A glutamine on a strand of the target, a GntR family transcriptional regulator from Actinomycetes, offers a binder both its side-chain amide and its backbone for hydrogen bonding. Nearby lie a hydrophobic patch, a lysine and several glutamates. Nothing here is measured: every structure and every effect on binding is computed.

Target: MTEIPEGYGPDDELDRDAPDPVYLQLAAVLVARIKRGDYPPRRAVPGVDRLVQEFGVARGTARKTLVLLAELGIVRTVVGKGSFVIEQKPSEAEPPNASGEDQADEDGLDRV

Starting nanobody: EVQLQASGGGFVQPGGSLRLSCAASGATLLTIAEGWFRQAPGKEREFVSAINGLNPSTHYYADSVKGRFTISRDNSKNTVYLQMNSLRAEDTATYYCAWERRLLGGRSYYYWGQGTQVTVSS

Numbering runs sequentially along each chain, not by an antibody scheme. The glutamine is target Gln88, which initially hydrogen-bonds to binder Asn52 and Arg102.

## Variant 1

Q: True or false: relative to the starting design, L29F/N52K would favor binding?

A: False; it is predicted to disfavor binding. Originally, CDR1 Leu29 rests against target Glu3, and CDR2 Asn52 bonds to the backbone of target Gln88. The variant cannot be placed reliably. Lysine may be too long to keep that bond, but either substitution could be responsible.

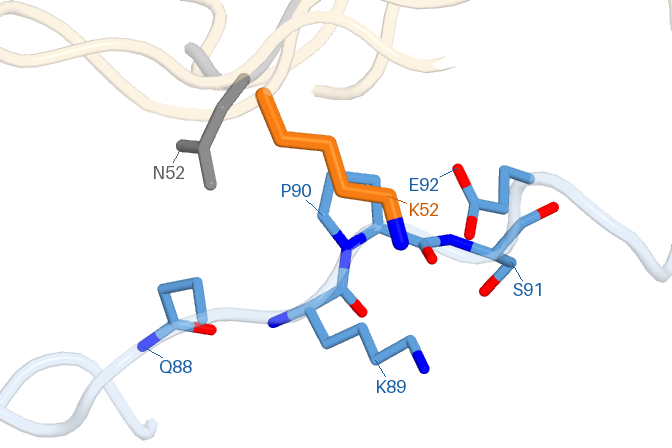
N52K is overlaid on the earlier pose near target Gln88 and Pro90, with the old side chain gray, the new one orange and target residues blue. Throughout, dashed lines are the polar contacts of just the one model drawn; the text follows the consensus of the predictions, so the two can differ.

## Variant 2

Q: Before I order T28V/A33D, does it hurt binding?

A: Yes, predicted binding suffers. In CDR1, Thr28 only grazes target Pro5 and Glu6, while Ala33 sits against target Pro90. No dependable pose emerges afterward. Pressing a charge against a proline ring is plausibly costly, though A33D is not tested alone.

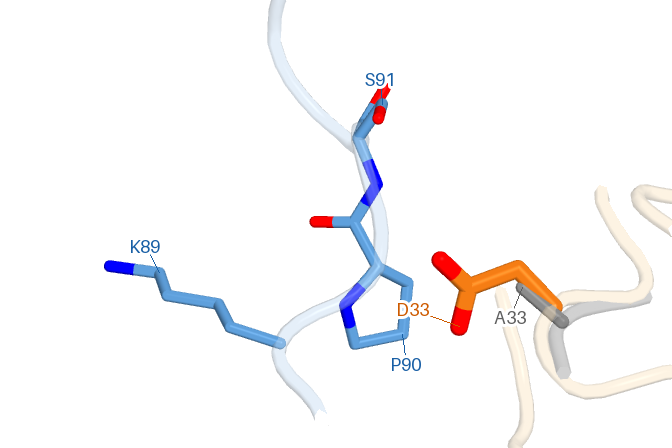
A33D is overlaid on the earlier pose beside target Lys89, Pro90 and Ser91.

## Variant 3

Q: What happens to binding in the L29M/L54D variant?

A: It is predicted to go down. Binder Leu29 contacts target Glu3, and CDR2 Leu54 lies against target Lys35, Ile74 and Gln88. The new contacts are uncertain. Aspartate could pair with the lysine but probably suits the isoleucine poorly; the methionine may also contribute.

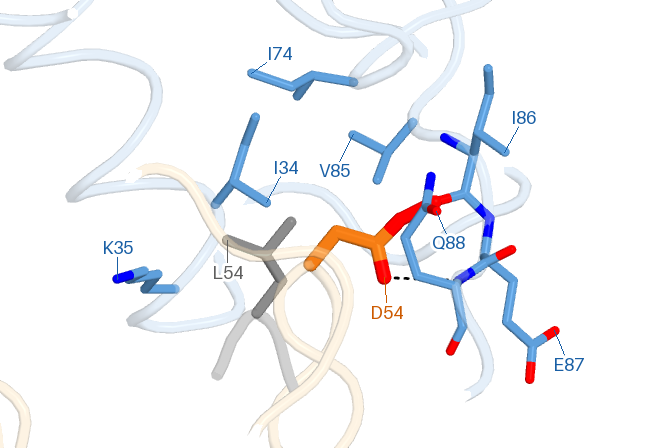
L54D is shown with target Ile34, Lys35, Ile74 and Gln88.

## Variant 4

Q: Can L104R out-bind the best design so far?

A: No, the prediction is about a tie. CDR3 Leu104 leans on target Leu72, whereas arginine forms a salt bridge with target Glu71. One interaction seems to pay for the other, and the starting design stays.

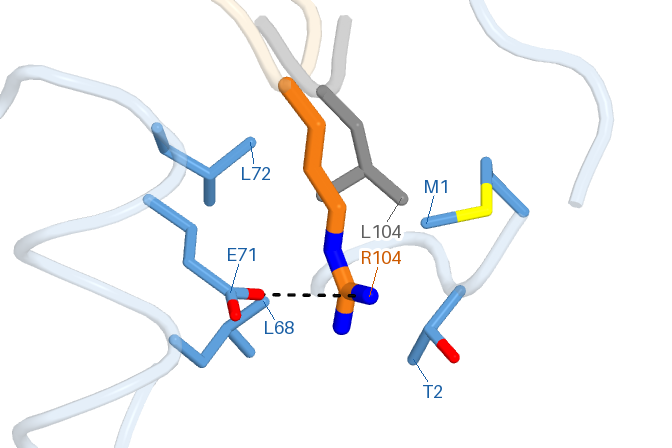
L104R is shown with target Leu68, Glu71 and Leu72.

## Variant 5

Q: How does E100V change binding?

A: It erodes predicted binding. CDR3 Glu100 hydrogen-bonds to the backbone of target Ser91. The variant's placement is unresolved, but a valine side chain cannot make that bond, which likely explains the loss.

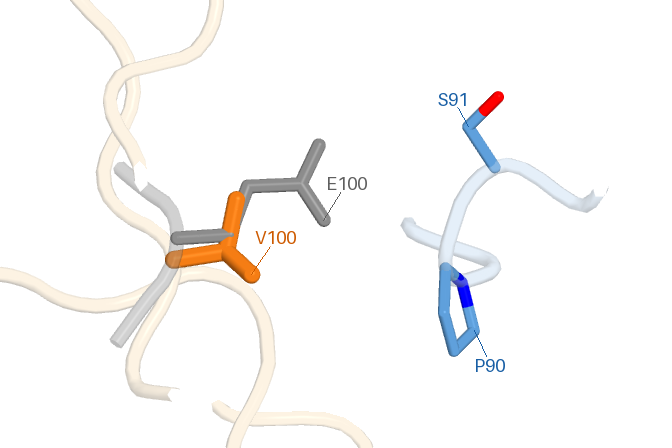
E100V is shown with target Pro90 and Ser91.

## Variant 6

Q: How would binding shift if the binder took on G53N/Y109F?

A: It is expected to hold steady. CDR2 position 53 skims target Lys35 either way. CDR3 Tyr109 contacts target Gly100 and Glu101, while phenylalanine only brushes the glycine, and framework Trp112 leaves target Pro96. These contacts with the target's tail appear to matter little. Neither substitution is kept.

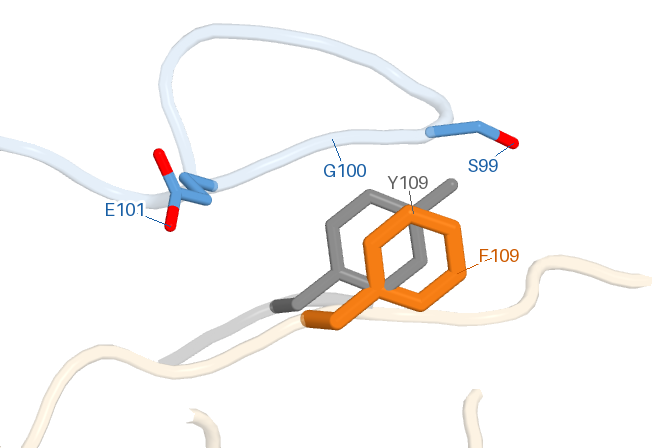
Y109F is shown with target Ser99, Gly100 and Glu101.

## Variant 7

Q: True or false: relative to the best design so far, L103F/R107K would favor binding?

A: True, as modelled, and both are carried forward. In CDR3, position 103 makes only glancing contact before and after, and position 107 makes none that lasts, so their own contacts do not explain the gain. The pose shifts, however: binder Leu30 reaches target Leu72 and binder Tyr110 bonds to the backbone of target Ser91, while contacts with target Pro96 and Gly100 lapse. The benefit may be indirect.

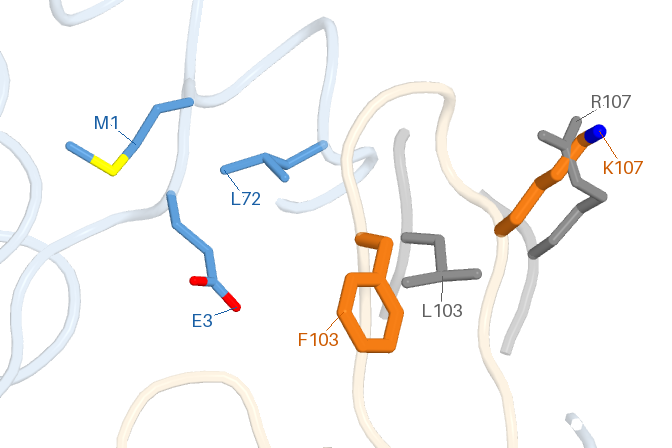
L103F/R107K is shown with target Met1, Glu3 and Leu72.

## Variant 8

Q: Before L30F/I32E goes on the order sheet, does it hurt binding?

A: Yes, predicted binding suffers greatly. In CDR1, Leu30 nestles among target Val31, Leu72 and Ile74, and Ile32 meets target Gln88. The variant has no trustworthy pose. The ring may crowd the patch, the glutamate may bury a charge, or both.

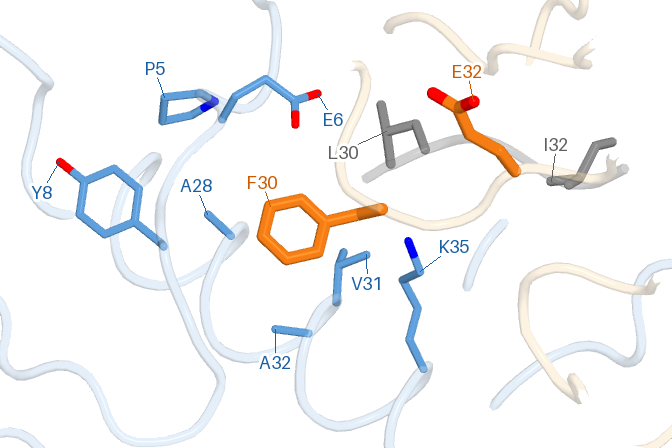
L30F/I32E is overlaid on the earlier pose near target Glu6, Val31 and Lys35.

## Variant 9

Q: What happens to binding in the E100Y variant?

A: It is predicted to fall sharply. Binder Glu100 now bonds to both the backbone and side chain of target Ser91. Tyrosine's contacts cannot be assigned. Since valine also loses, this spot seems to need the carboxylate's hydrogen bonding.

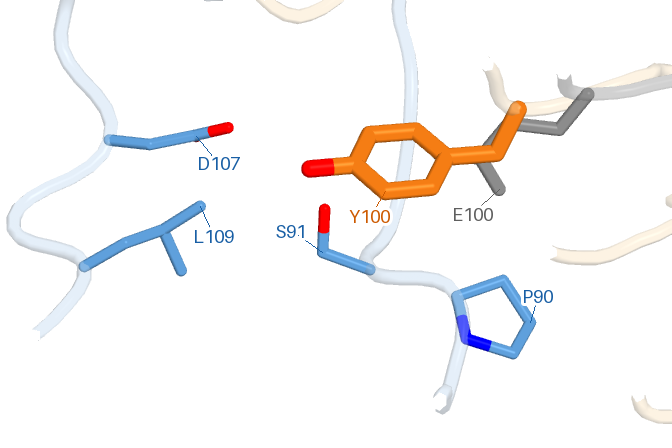
E100Y is shown with target Pro90, Ser91, Asp107 and Leu109.

## Variant 10

Q: Can P56S out-bind the best design so far?

A: No, it is predicted to fall far short. CDR2 Pro56 rests on target Lys35, and with serine the complex is uncertain. Serine offers less nonpolar surface and more backbone freedom, so it may loosen the loop carrying binder Asn52 and Leu54.

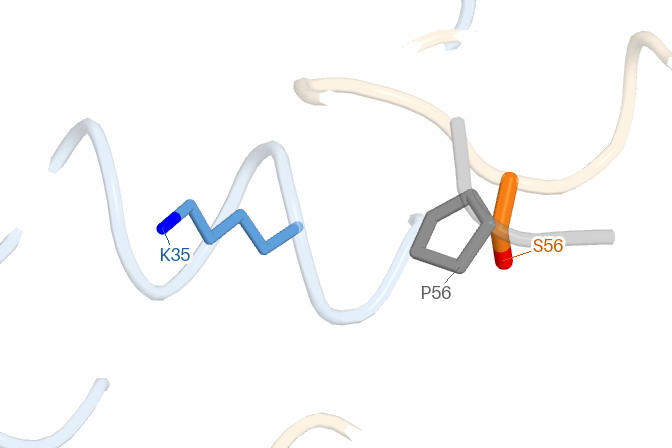
P56S is shown with target Lys35.

## Variant 11

Q: Briefly, how does L54F change binding?

A: It boosts predicted binding and is kept. Phenylalanine retains leucine's contacts with target Lys35, Ile74 and Gln88 and adds target Val31 and Ile34. As the pose adjusts, the backbone of binder Leu29 bonds to target Lys35. The larger ring probably covers the hydrophobic patch more fully, consistent with the loss in the variant carrying aspartate here.

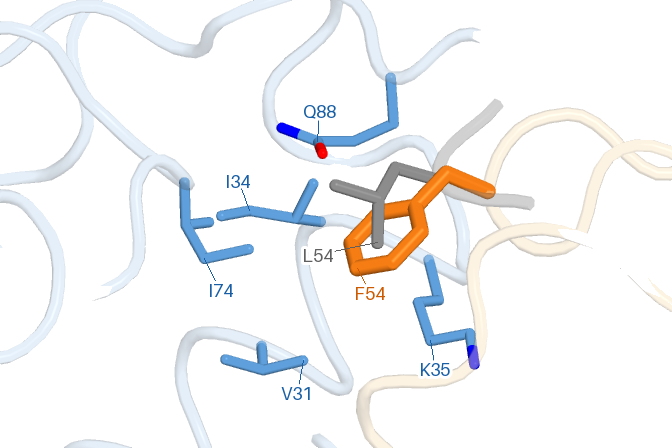
L54F is shown with target Val31, Ile34, Lys35, Ile74 and Gln88.

## Variant 12

Q: How would binding shift with G53K?

A: It is expected to weaken. Binder position 53 still only grazes target Lys35, but the pose moves. Binder Thr28 loses backbone hydrogen bonds to target Glu6 and Lys35, while binder Leu30 gains one to target Ile4. Repulsion between the lysines could drive this rearrangement, which would fit the earlier tolerance of uncharged asparagine.

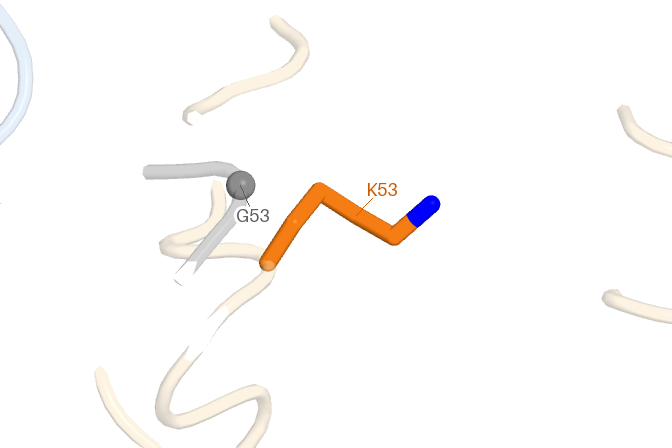
G53K is shown with no target residue close enough to draw.

## Variant 13

Q: True or false: E34M/R102L would favor binding over the best design so far?

A: True, by prediction, and both are kept. CDR3 Arg102 contacts target Leu72 and hydrogen-bonds to target Gln88; leucine instead packs against target Ile74 and Gln88, while binder Phe54 slips off that isoleucine. CDR1 position 34 has no lasting target contact in either form. Leucine may suit the patch better, but methionine could help from within the binder, so the credit is unresolved.

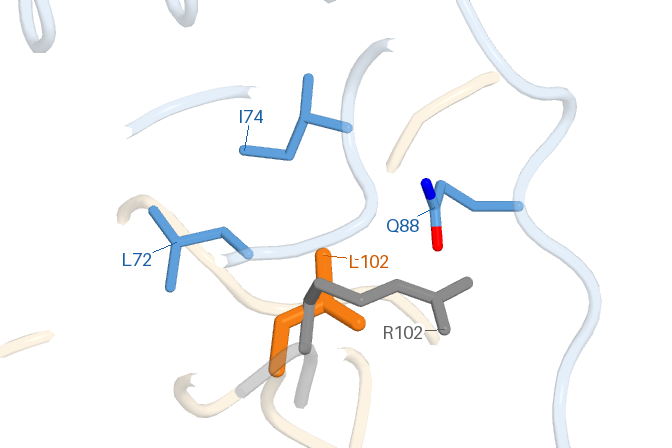
R102L is shown with target Leu72, Ile74 and Gln88.

## Variant 14

Q: Before I order L29V, does it hurt binding?

A: No, it is predicted to help, and it is carried forward. Binder Leu29 contacts target Ala28 and Val31; valine contacts target Ile4, Glu6 and Val31, keeping the backbone bond to target Lys35 but not the one to Glu6. Binder Thr28 gains a hydrogen bond to that glutamate, and binder Phe54 regains target Ile74. The shorter side chain may let CDR1 settle more snugly.

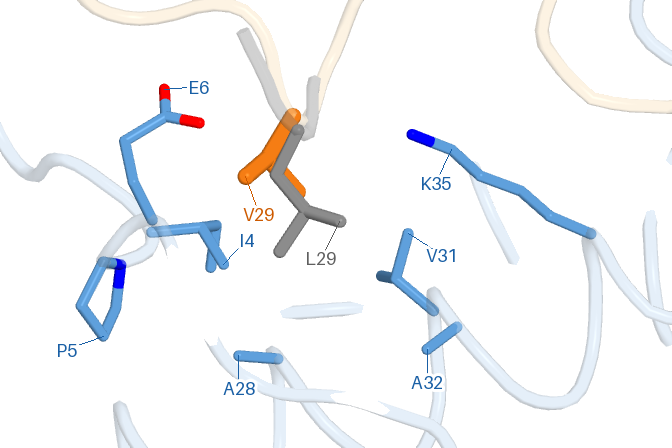
L29V is shown with target Ile4, Glu6, Val31 and Lys35.

## Variant 15

Q: What happens to binding in the S57T variant?

A: It is predicted to stay put. Neither serine nor threonine at this CDR2 position steadily engages the target, so the added methyl presumably has nothing to meet. Serine stays.

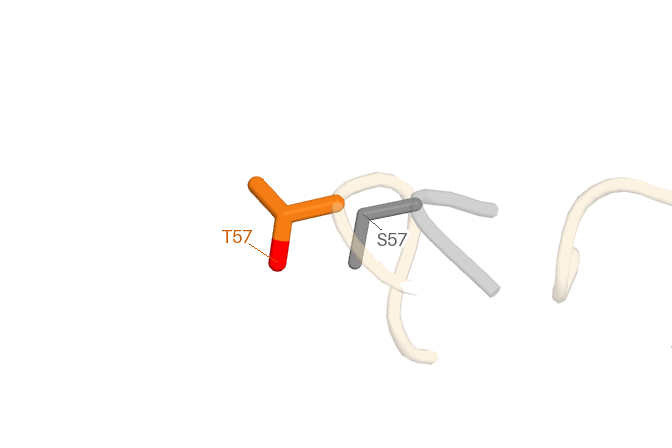
S57T is shown with no target residue near enough to draw.

## Variant 16

Q: Can I32M/L102I out-bind the best design so far?

A: No, its computed binding is far weaker. Binder Ile32 and Leu102 both press on target Gln88, the leucine also on target Ile74. No reliable arrangement is found for the variant. Both substitutions stay hydrophobic, suggesting that shape matters at one or both positions.

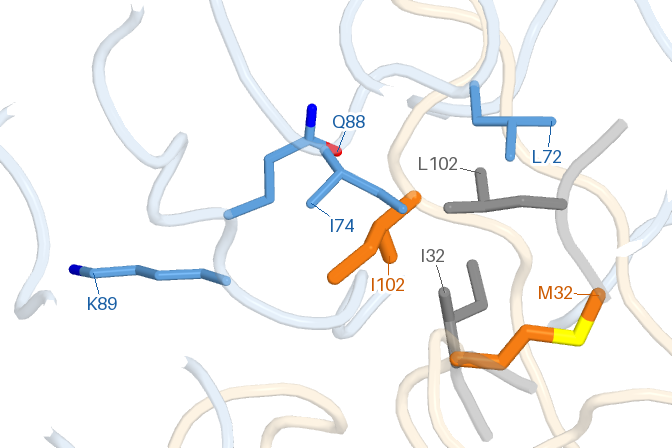
I32M/L102I is shown with target Leu72, Ile74 and Gln88.

## Variant 17

Q: In short, how does R101K change binding?

A: It leaves predicted binding about as is. Either CDR3 side chain forms a salt bridge with target Glu3, so a positive charge seems sufficient, although the pose and some packing elsewhere shift. Arginine stays.

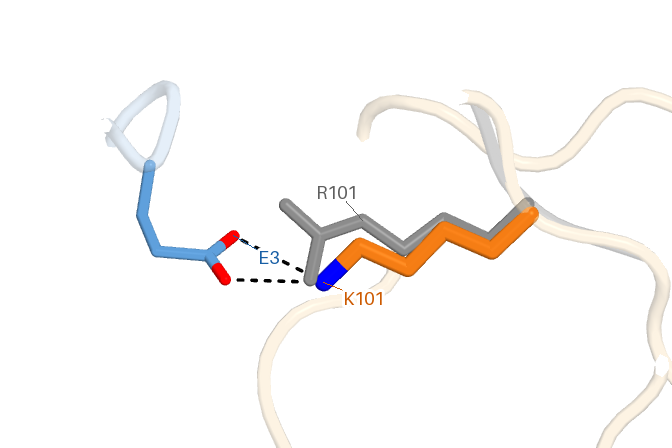
R101K is shown beside target Glu3, with the old binder overlaid on the new pose.

## What the target wants

The best design overall is variant 14, carrying L29V/E34M/L54F/R102L/L103F/R107K. It is predicted to bind far better than the starting design, with a confidently modelled interface.

Final sequence: EVQLQASGGGFVQPGGSLRLSCAASGATVLTIAMGWFRQAPGKEREFVSAINGFNPSTHYYADSVKGRFTISRDNSKNTVYLQMNSLRAEDTATYYCAWERLFLGGKSYYYWGQGTQVTVSS

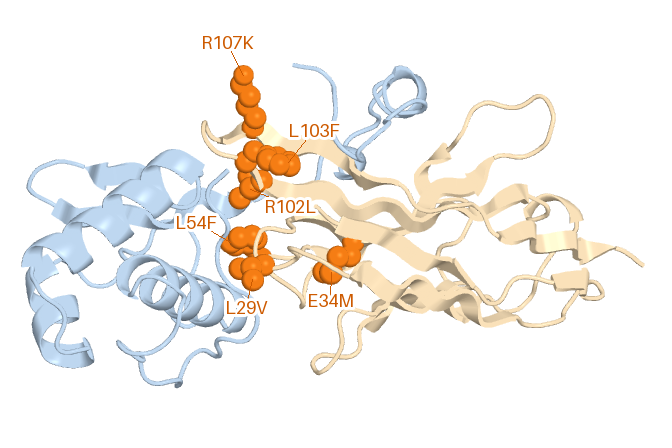
The whole final complex shows the target in pale blue and the binder in pale orange, with side chains that differ from the start as orange spheres.

The predictions favor closely fitted nonpolar side chains over target Ile4, Val31, Leu72 and Ile74 and around target Gln88. On the binder, that means an aromatic ring at 54 and a compact valine at 29. Leu30, Ile32, Ala33 and Leu102 also appear suitable, though their evidence comes from paired substitutions.

They also favor keeping the binder's polar anchors: Glu100 for target Ser91, a positive charge at 101 for target Glu3, and probably Asn52 for the backbone of target Gln88. Binder positions 57, 104 and 109 tolerate the substitutions tried.

They argue against replacing binder Pro56 or Glu100 and against lysine at 53. More tentatively, they disfavor new charges at binder positions 32, 33, 52 and 54, extra bulk at 30, and treating similar hydrophobic side chains as interchangeable around target Gln88.